Designing a nanobody against a Burkholderia LprI domain protein

This site asks a binder to handle several kinds of chemistry at once. Its helices set leucines and cysteines among charged and polar side chains, and a nearby loop carries a tryptophan. Covering nonpolar surface is generally favorable, but polar groups that lose their water need new partners.

The target is the lysozyme inhibitor LprI N-terminal domain-containing protein of Burkholderia ambifaria, possibly a single domain of it: MAALVFIIFNHWQVFAASISDDAFERCLARTQKDRLSCESDCGLILQGCYEEGISEATEKSDVLQSKIASKSGGACSTLASVYIEDAKVMERDISRRAALLPGWVASELSLNFARQRLSNLRAIEKSCRQLK

The starting nanobody is: QVQLVESGGRLVQTGGSLRLSCAASGDIEGILDMGWFRQAPGKEREFVAAIIVFRGSTYYADSVAGRFTISRDNAKNTVALQMNSLKPEDTAIYYCAAFVVDVRGGAQTYWGQGTQVTVSS

Folding the sequences together gives this model.
Amino acid sequence: MAALVFIIFNHWQVFAASISDDAFERCLARTQKDRLSCESDCGLILQGCYEEGISEATEKSDVLQSKIASKSGGACSTLASVYIEDAKVMERDISRRAALLPGWVASELSLNFARQRLSNLRAIEKSCRQLK
Amino acid sequence: QVQLVESGGRLVQTGGSLRLSCAASGDIEGILDMGWFRQAPGKEREFVAAIIVFRGSTYYADSVAGRFTISRDNAKNTVALQMNSLKPEDTAIYYCAAFVVDVRGGAQTYWGQGTQVTVSS
């Protein structure tokens, strides 16, 4: 019992600490009144926030991949490229399967994929910069 | 389907305090936002306060900031509006609203029936 409570508590802390003020979060704050007062097609408001979040994270990842390619040695540039290629293949396959599920699963997963891709590229860039 | 029931509205004097409550029932697992709107006679309905349920983030209209506080009760599907330093201008029907996502990928806003708040001079 203590171990389960400890794991759940630590997971919540890590999850809360990793949530960033990105375009998705800003859109949720910006559109809250519109969501609460919406009369029709209200899912479009929320879907727009997912699209903003995915777009921002993807754009930032593209910029960062270009930075790694121009400033890093061959091994680091290759690592970033292979990671991006492999991640996109996995993300596409899983997203097609998630699209068959009801609810917001596909949108949540697509946003999480975009966020994680950016986070991992930042880790690659940081580690490679330190190697010189 | 989600049902919202407000309670706590009554007559109070200027400067007084009042606490409203909104209980949600039905398919409540998809509630993303809850909030309060109000409508005075002859006026358009206006936003008062809201909370993003998952995050706990709160937002207020300028006219009530510093006087009203929205919070969730321990029951998770209940929100409260603590109203302090009440003014005659706060007289209105107060409506609870919830933005609910559903398992079919849609979303919809639900409204309560409203509770009357009257602030006398």

Every structure and binding effect described here is predicted by computation, not measured. Numbering runs sequentially along each chain rather than by an antibody scheme. Replacements are always in the binder, whose three binding loops are CDR1, CDR2 and CDR3. Each variant is made from the running best, initially the starting nanobody, and compared with it.

1. Phenylalanine in place of Met34 and isoleucine in place of Ala107 make predicted binding much weaker. Met34 in CDR1 only grazes target Leu36, while Ala107 in CDR3 rests against target Cys42. The variant cannot be placed reliably on the target, so crowding by the larger side chains is only a guess.

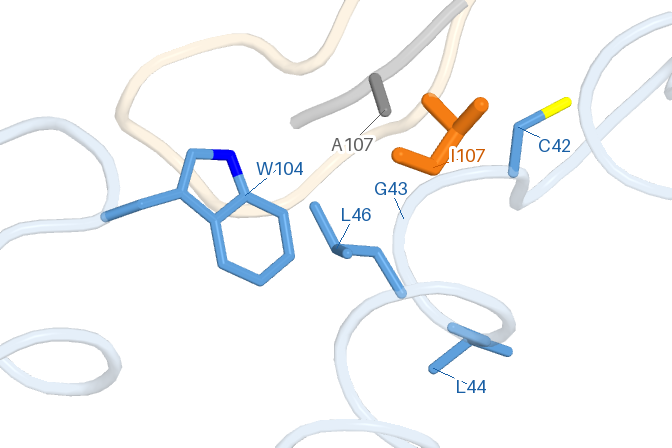
Isoleucine in place of Ala107 near target Cys42, Leu46 and Trp104, with the old side chain gray, the new one orange and target residues blue. Each close-up shows one of several predicted models, with close polar atoms joined by dashes; the description keeps to bonds found in a majority of the models.

2. With leucine in place of Ile52 and tyrosine in place of Phe99, predicted binding is stronger, and both enter the running best. Position 52 in CDR2 still makes only marginal contact. In CDR3, Tyr99 keeps the ring's packing against target Arg35, Cys42 and Leu46 and adds a hydrogen bond to the Cys42 backbone. Its hydroxyl is the likelier cause, though it is not tested alone.

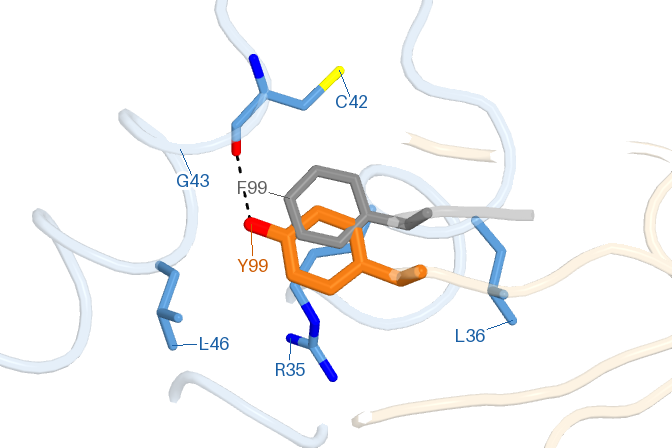
Tyrosine in place of Phe99, with target Arg35, Cys42 and Leu46.

3. Glutamine in place of Leu52, histidine in place of Arg104 and threonine in place of Ala107 give much weaker predicted binding. Thr107 trades target Cys42 for Gly43 and Trp104, hydrogen-bonding to the Gly43 backbone. Despite new CDR2 contacts, binder Tyr99 stops packing against target Cys42, and binder Gly106 loses its backbone hydrogen bond to target Trp104. Extra bulk at 107 may displace CDR3, which would also fit variant 1.

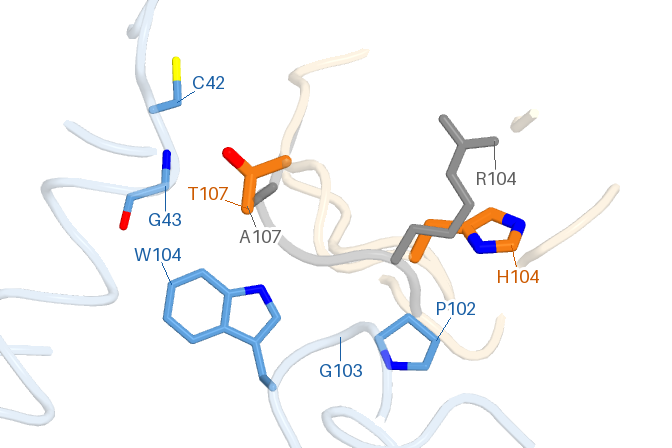
Threonine in place of Ala107 and histidine in place of Arg104, with target Cys42, Gly43 and Trp104.

4. Tyrosine goes in place of Arg55 and glutamate in place of Thr109, and predicted binding is far weaker. Arg55 in CDR2 forms a salt bridge with target Glu25, which tyrosine cannot reproduce. Thr109 in CDR3 lies against target Leu36, plausibly a poor neighbor for a charge. No dependable complex emerges to distinguish these explanations.

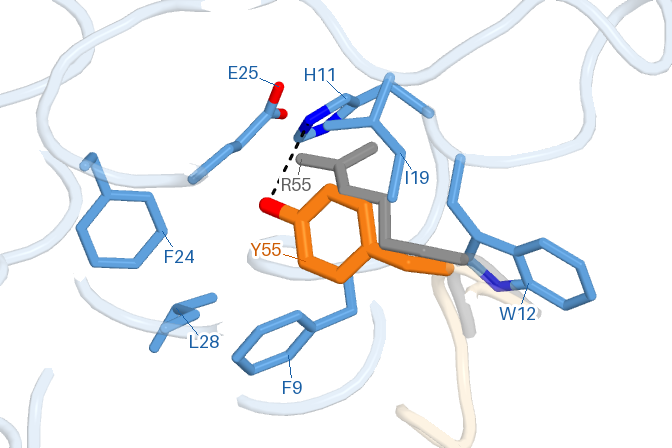
Tyrosine in place of Arg55, with target Phe24, Glu25 and Leu28.

5. Tyrosine in place of Val103 leaves predicted binding about the same, and the running best stands. Either CDR3 residue forms a hydrogen bond with target Gly103. That bond joins backbone to backbone, which may explain why the side chain matters little here.

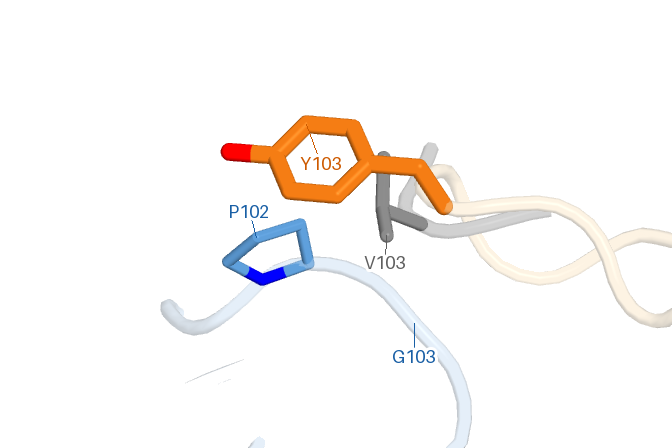
Tyrosine in place of Val103, with target Pro102 and Gly103.

6. Phenylalanine in place of Tyr99, with serine in place of Arg104, makes predicted binding much weaker. Phe99 loses the hydrogen bond to target Cys42 and the packing against Leu46, while position 104 stays at the fringe. This agrees with variant 2, although losing the arginine's charge could contribute.

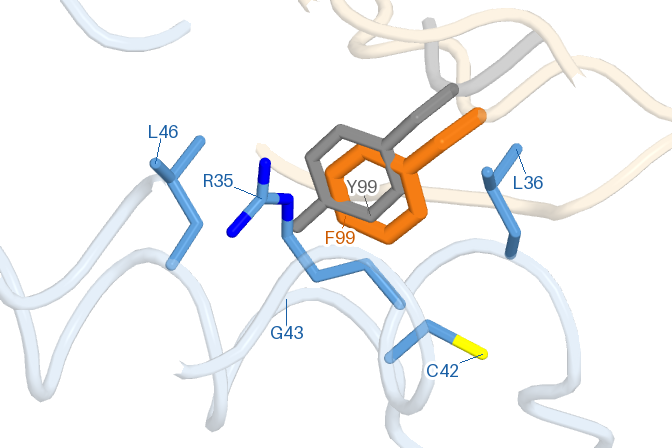
Phenylalanine in place of Tyr99, with target Arg35, Cys42 and Leu46.

7. With lysine in place of Leu52 and asparagine in place of Arg104, predicted binding is weaker. Lys52 gains a salt bridge to target Glu25 and packing against Leu28, and Asn104 hardly reaches the target, so the contacts do not explain the loss. Stripping water from lysine may cost more than the bridge repays.

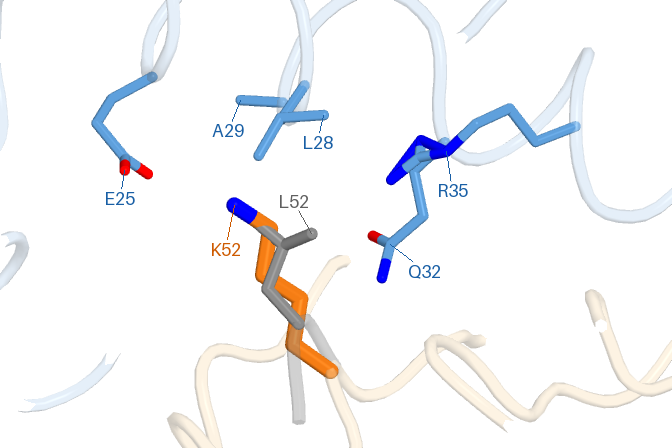
Lysine in place of Leu52, with target Glu25 and Leu28.

8. Aspartate in place of Ala50, asparagine in place of Ser57 and arginine in place of Gly106 leave predicted binding far weaker, with no trustworthy pose. In CDR2, Ala50 sits against target Gln32 and Ser57 just brushes it, while binder Gly106 hydrogen-bonds to target Trp104. The two smallest residues may occupy spaces unsuited to large or charged groups.

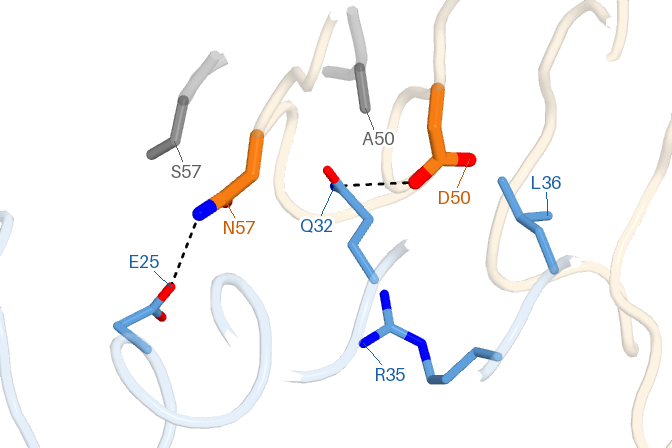
Aspartate in place of Ala50 and asparagine in place of Ser57, with target Gln32, Arg35 and Leu36.

9. Arginine in place of Ile51 and threonine in place of Ser57 give stronger predicted binding, and both CDR2 replacements are kept. Thr57, with its extra methyl group, packs against target Ala29, and binder Arg55 settles against target Glu25 and Leu28. These gains may outweigh the loss of position 51's backbone hydrogen bond to target Gln32 and of binder Asp33's packing there.

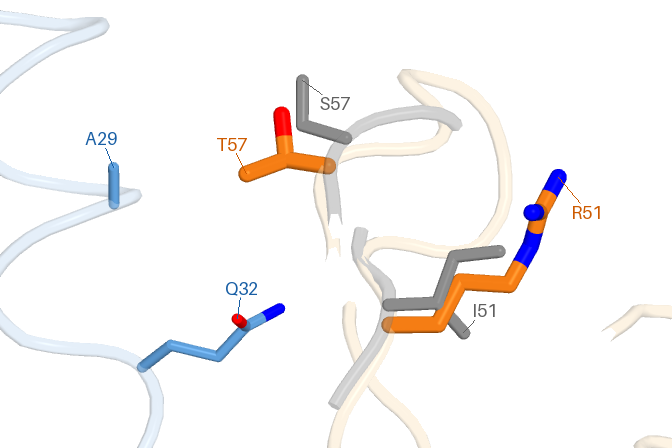
Threonine in place of Ser57 and arginine in place of Ile51, with target Ala29 and Gln32.

10. Valine in place of Thr109 makes predicted binding stronger and joins the running best. It gives up a hydrogen bond to the backbone of target Arg35, keeps contact with Leu36 and adds Cys38. Binder Leu52 also gains packing against target Leu28. Valine resembles threonine with a methyl for the hydroxyl, so this spot appears to prefer nonpolar surface, consistent with variant 4.

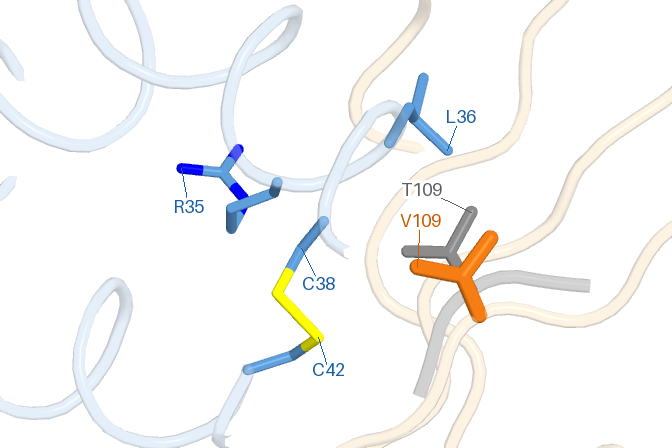
Valine in place of Thr109, with target Arg35, Leu36 and Cys38.

11. With aspartate in place of Leu32 and phenylalanine in place of Tyr99, predicted binding is much weaker and the pose is uncertain. Leu32 in CDR1 and Tyr99 both cover target Arg35 and Leu46. A charge beside that leucine is probably costly, but the missing tyrosine hydroxyl could also account for the result.

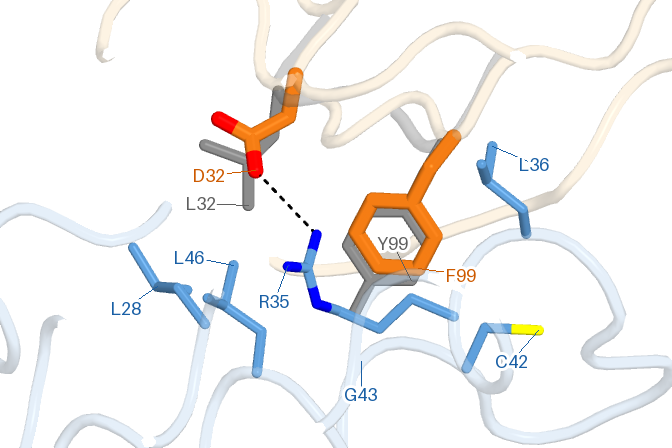
Aspartate in place of Leu32 and phenylalanine in place of Tyr99, with target Arg35, Cys42 and Leu46.

12. Tyrosine in place of both Leu32 and Leu52 yields far weaker predicted binding. Tyr32 gains hydrogen bonds to target Tyr50 and Glu108 but loses packing against Arg35, and Tyr52 no longer packs against target Gln32. Binder Arg55 leaves target Leu28 and lies near the like charge of target Arg115. The larger rings may disturb the surrounding fit.

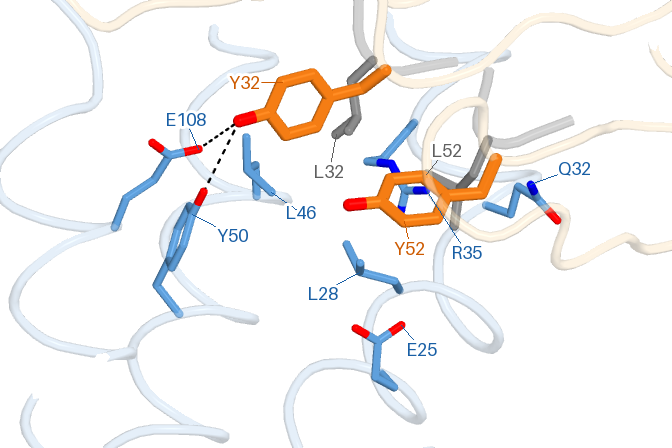
Tyrosines in place of Leu32 and Leu52, with target Leu28, Leu46, Tyr50 and Glu108.

13. Glutamate goes in place of Asp33 and phenylalanine in place of Tyr99, and predicted binding is much weaker. Asp33 in CDR1 forms a salt bridge with target Arg35 and touches Leu36. A longer acid might misalign that pair, but without a reliable complex its effect cannot be separated from that of Phe99.

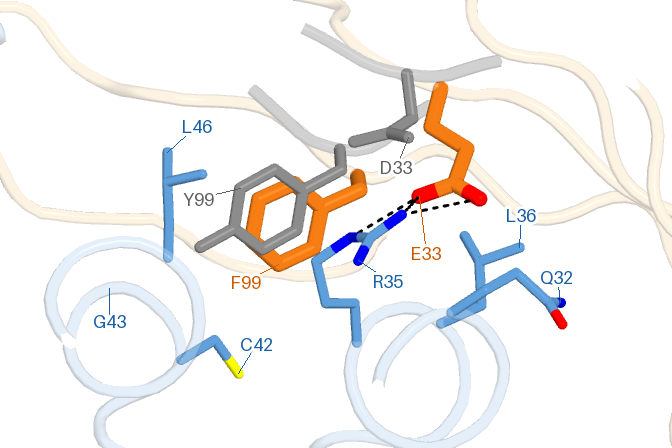
Glutamate in place of Asp33 and phenylalanine in place of Tyr99, with target Arg35, Leu36 and Cys42.

14. Glutamine in place of Thr57 and lysine in place of Arg104 leave predicted binding essentially unchanged, and neither is kept. Gln57 preserves both the packing against target Ala29 and the backbone hydrogen bond that Thr57 now makes to target Gln32. Lys104 retains a positive charge at the interface's edge.

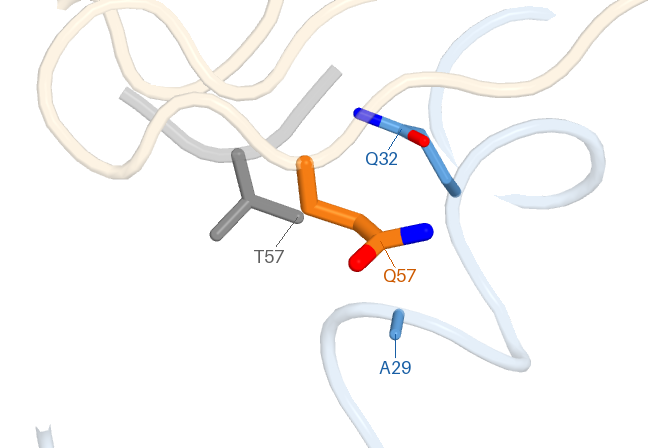
Glutamine in place of Thr57, with target Ala29 and Gln32.

15. With glutamine in place of Ala50 and tyrosine in place of Val103, predicted binding is far weaker, and no credible pose is found. Val103 by now only skims target Pro102 and Gly103, and tyrosine is tolerated there in variant 5. Suspicion therefore falls on position 50, where target Gln32 may leave little room.

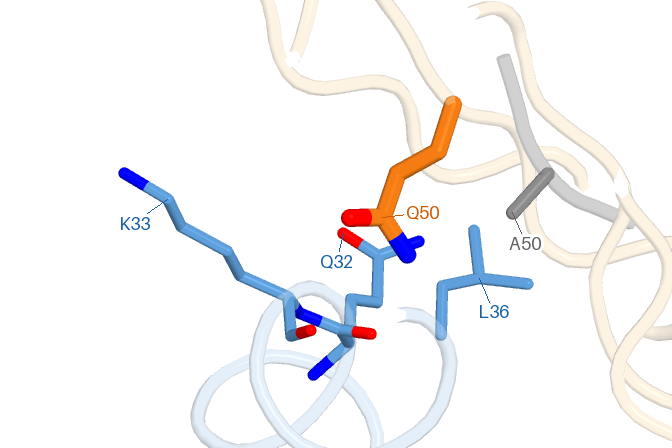
Glutamine in place of Ala50, with target Gln32, Lys33 and Leu36.

16. Aspartate in place of Leu32, methionine in place of Asp33 and tyrosine in place of Thr57 make predicted binding much weaker. The variant removes the leucine covering target Leu46 and the acid paired with target Arg35, and adds bulk near target Ala29. Any of these could matter, and the modelled complex is too uncertain to say which.

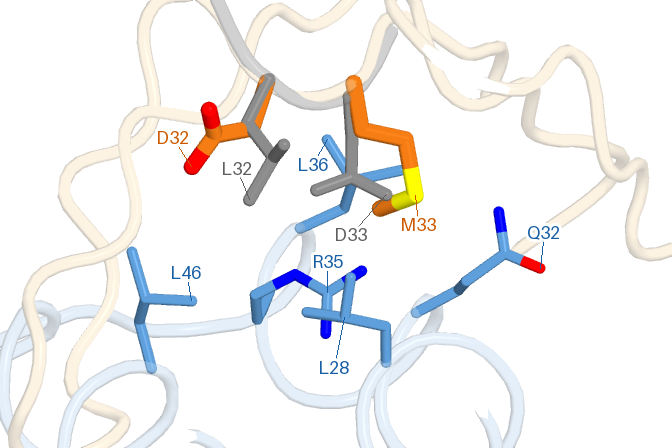
Aspartate in place of Leu32 and methionine in place of Asp33, with target Arg35, Leu36 and Leu46.

17. Glutamine in place of Tyr59, leucine in place of Val101 and tyrosine in place of Val103 make predicted binding stronger, and all are kept. In CDR2, Gln59 exchanges packing against target Lys33 for a hydrogen bond to its backbone and contact with Gln32. In CDR3, the longer Leu101 reaches target Leu46 as well as Trp104. Tyr103 lies against target Pro102 and restores the backbone bond to Gly103. Each may help, though Tyr103 alone is neutral in variant 5.

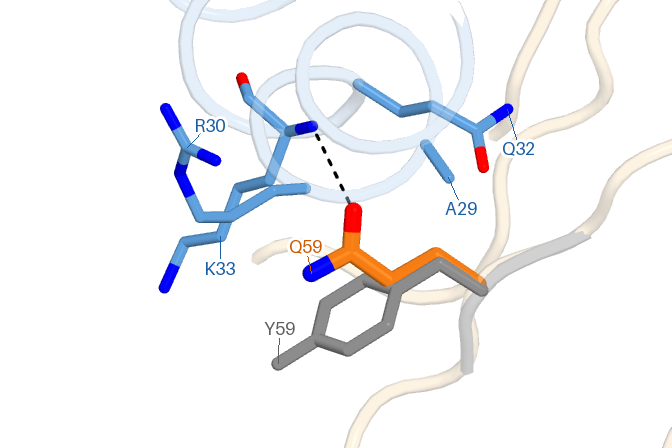
Glutamine in place of Tyr59, with target Gln32 and Lys33.

The best design overall is variant 17, with predicted binding much stronger than at the start. It carries Arg51, Leu52, Thr57, Gln59, Tyr99, Leu101, Tyr103 and Val109.

Its sequence is: QVQLVESGGRLVQTGGSLRLSCAASGDIEGILDMGWFRQAPGKEREFVAARLVFRGTTQYADSVAGRFTISRDNAKNTVALQMNSLKPEDTAIYYCAAYVLDYRGGAQVYWGQGTQVTVSS

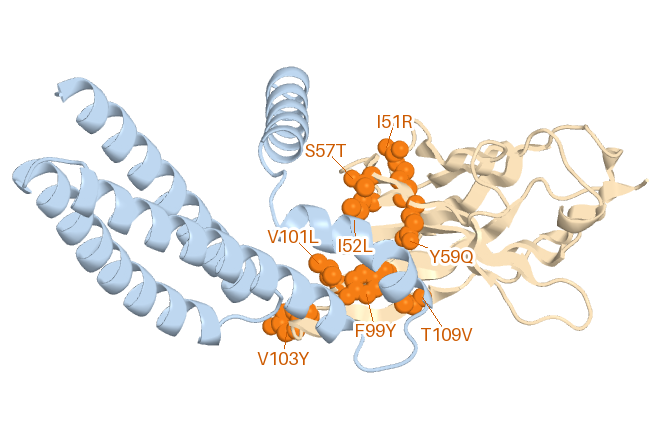
The final complex, with the target pale blue, the binder pale orange and side chains that differ from the start as orange spheres.

The predictions favor a binder that covers the target's nonpolar patches and pairs nearby polar groups. Binder Leu32, Tyr99 and Leu101 gather around target Leu46, with the tyrosine also bonding to the Cys42 backbone and Leu101 covering Trp104. Binder Val109 and framework Phe37 cover target Leu36. An aspartate at 33 meets target Arg35, and an arginine at 55 meets target Glu25. Binder Leu52, Thr57 and Gln59 fit along the helix around target Gln32, while the backbone at 103 and 106 holds the target's loop.

The predictions also favor keeping binder positions 50, 106 and 107 small, and avoiding charge at 32, 52 and 109 or large rings at 32 and 52. Most of these preferences are inferred from combined replacements, and only the gain from Val109 is isolated. An added hydrogen bond or salt bridge does not ensure stronger predicted binding, so each must be weighed against the packing and the water it displaces.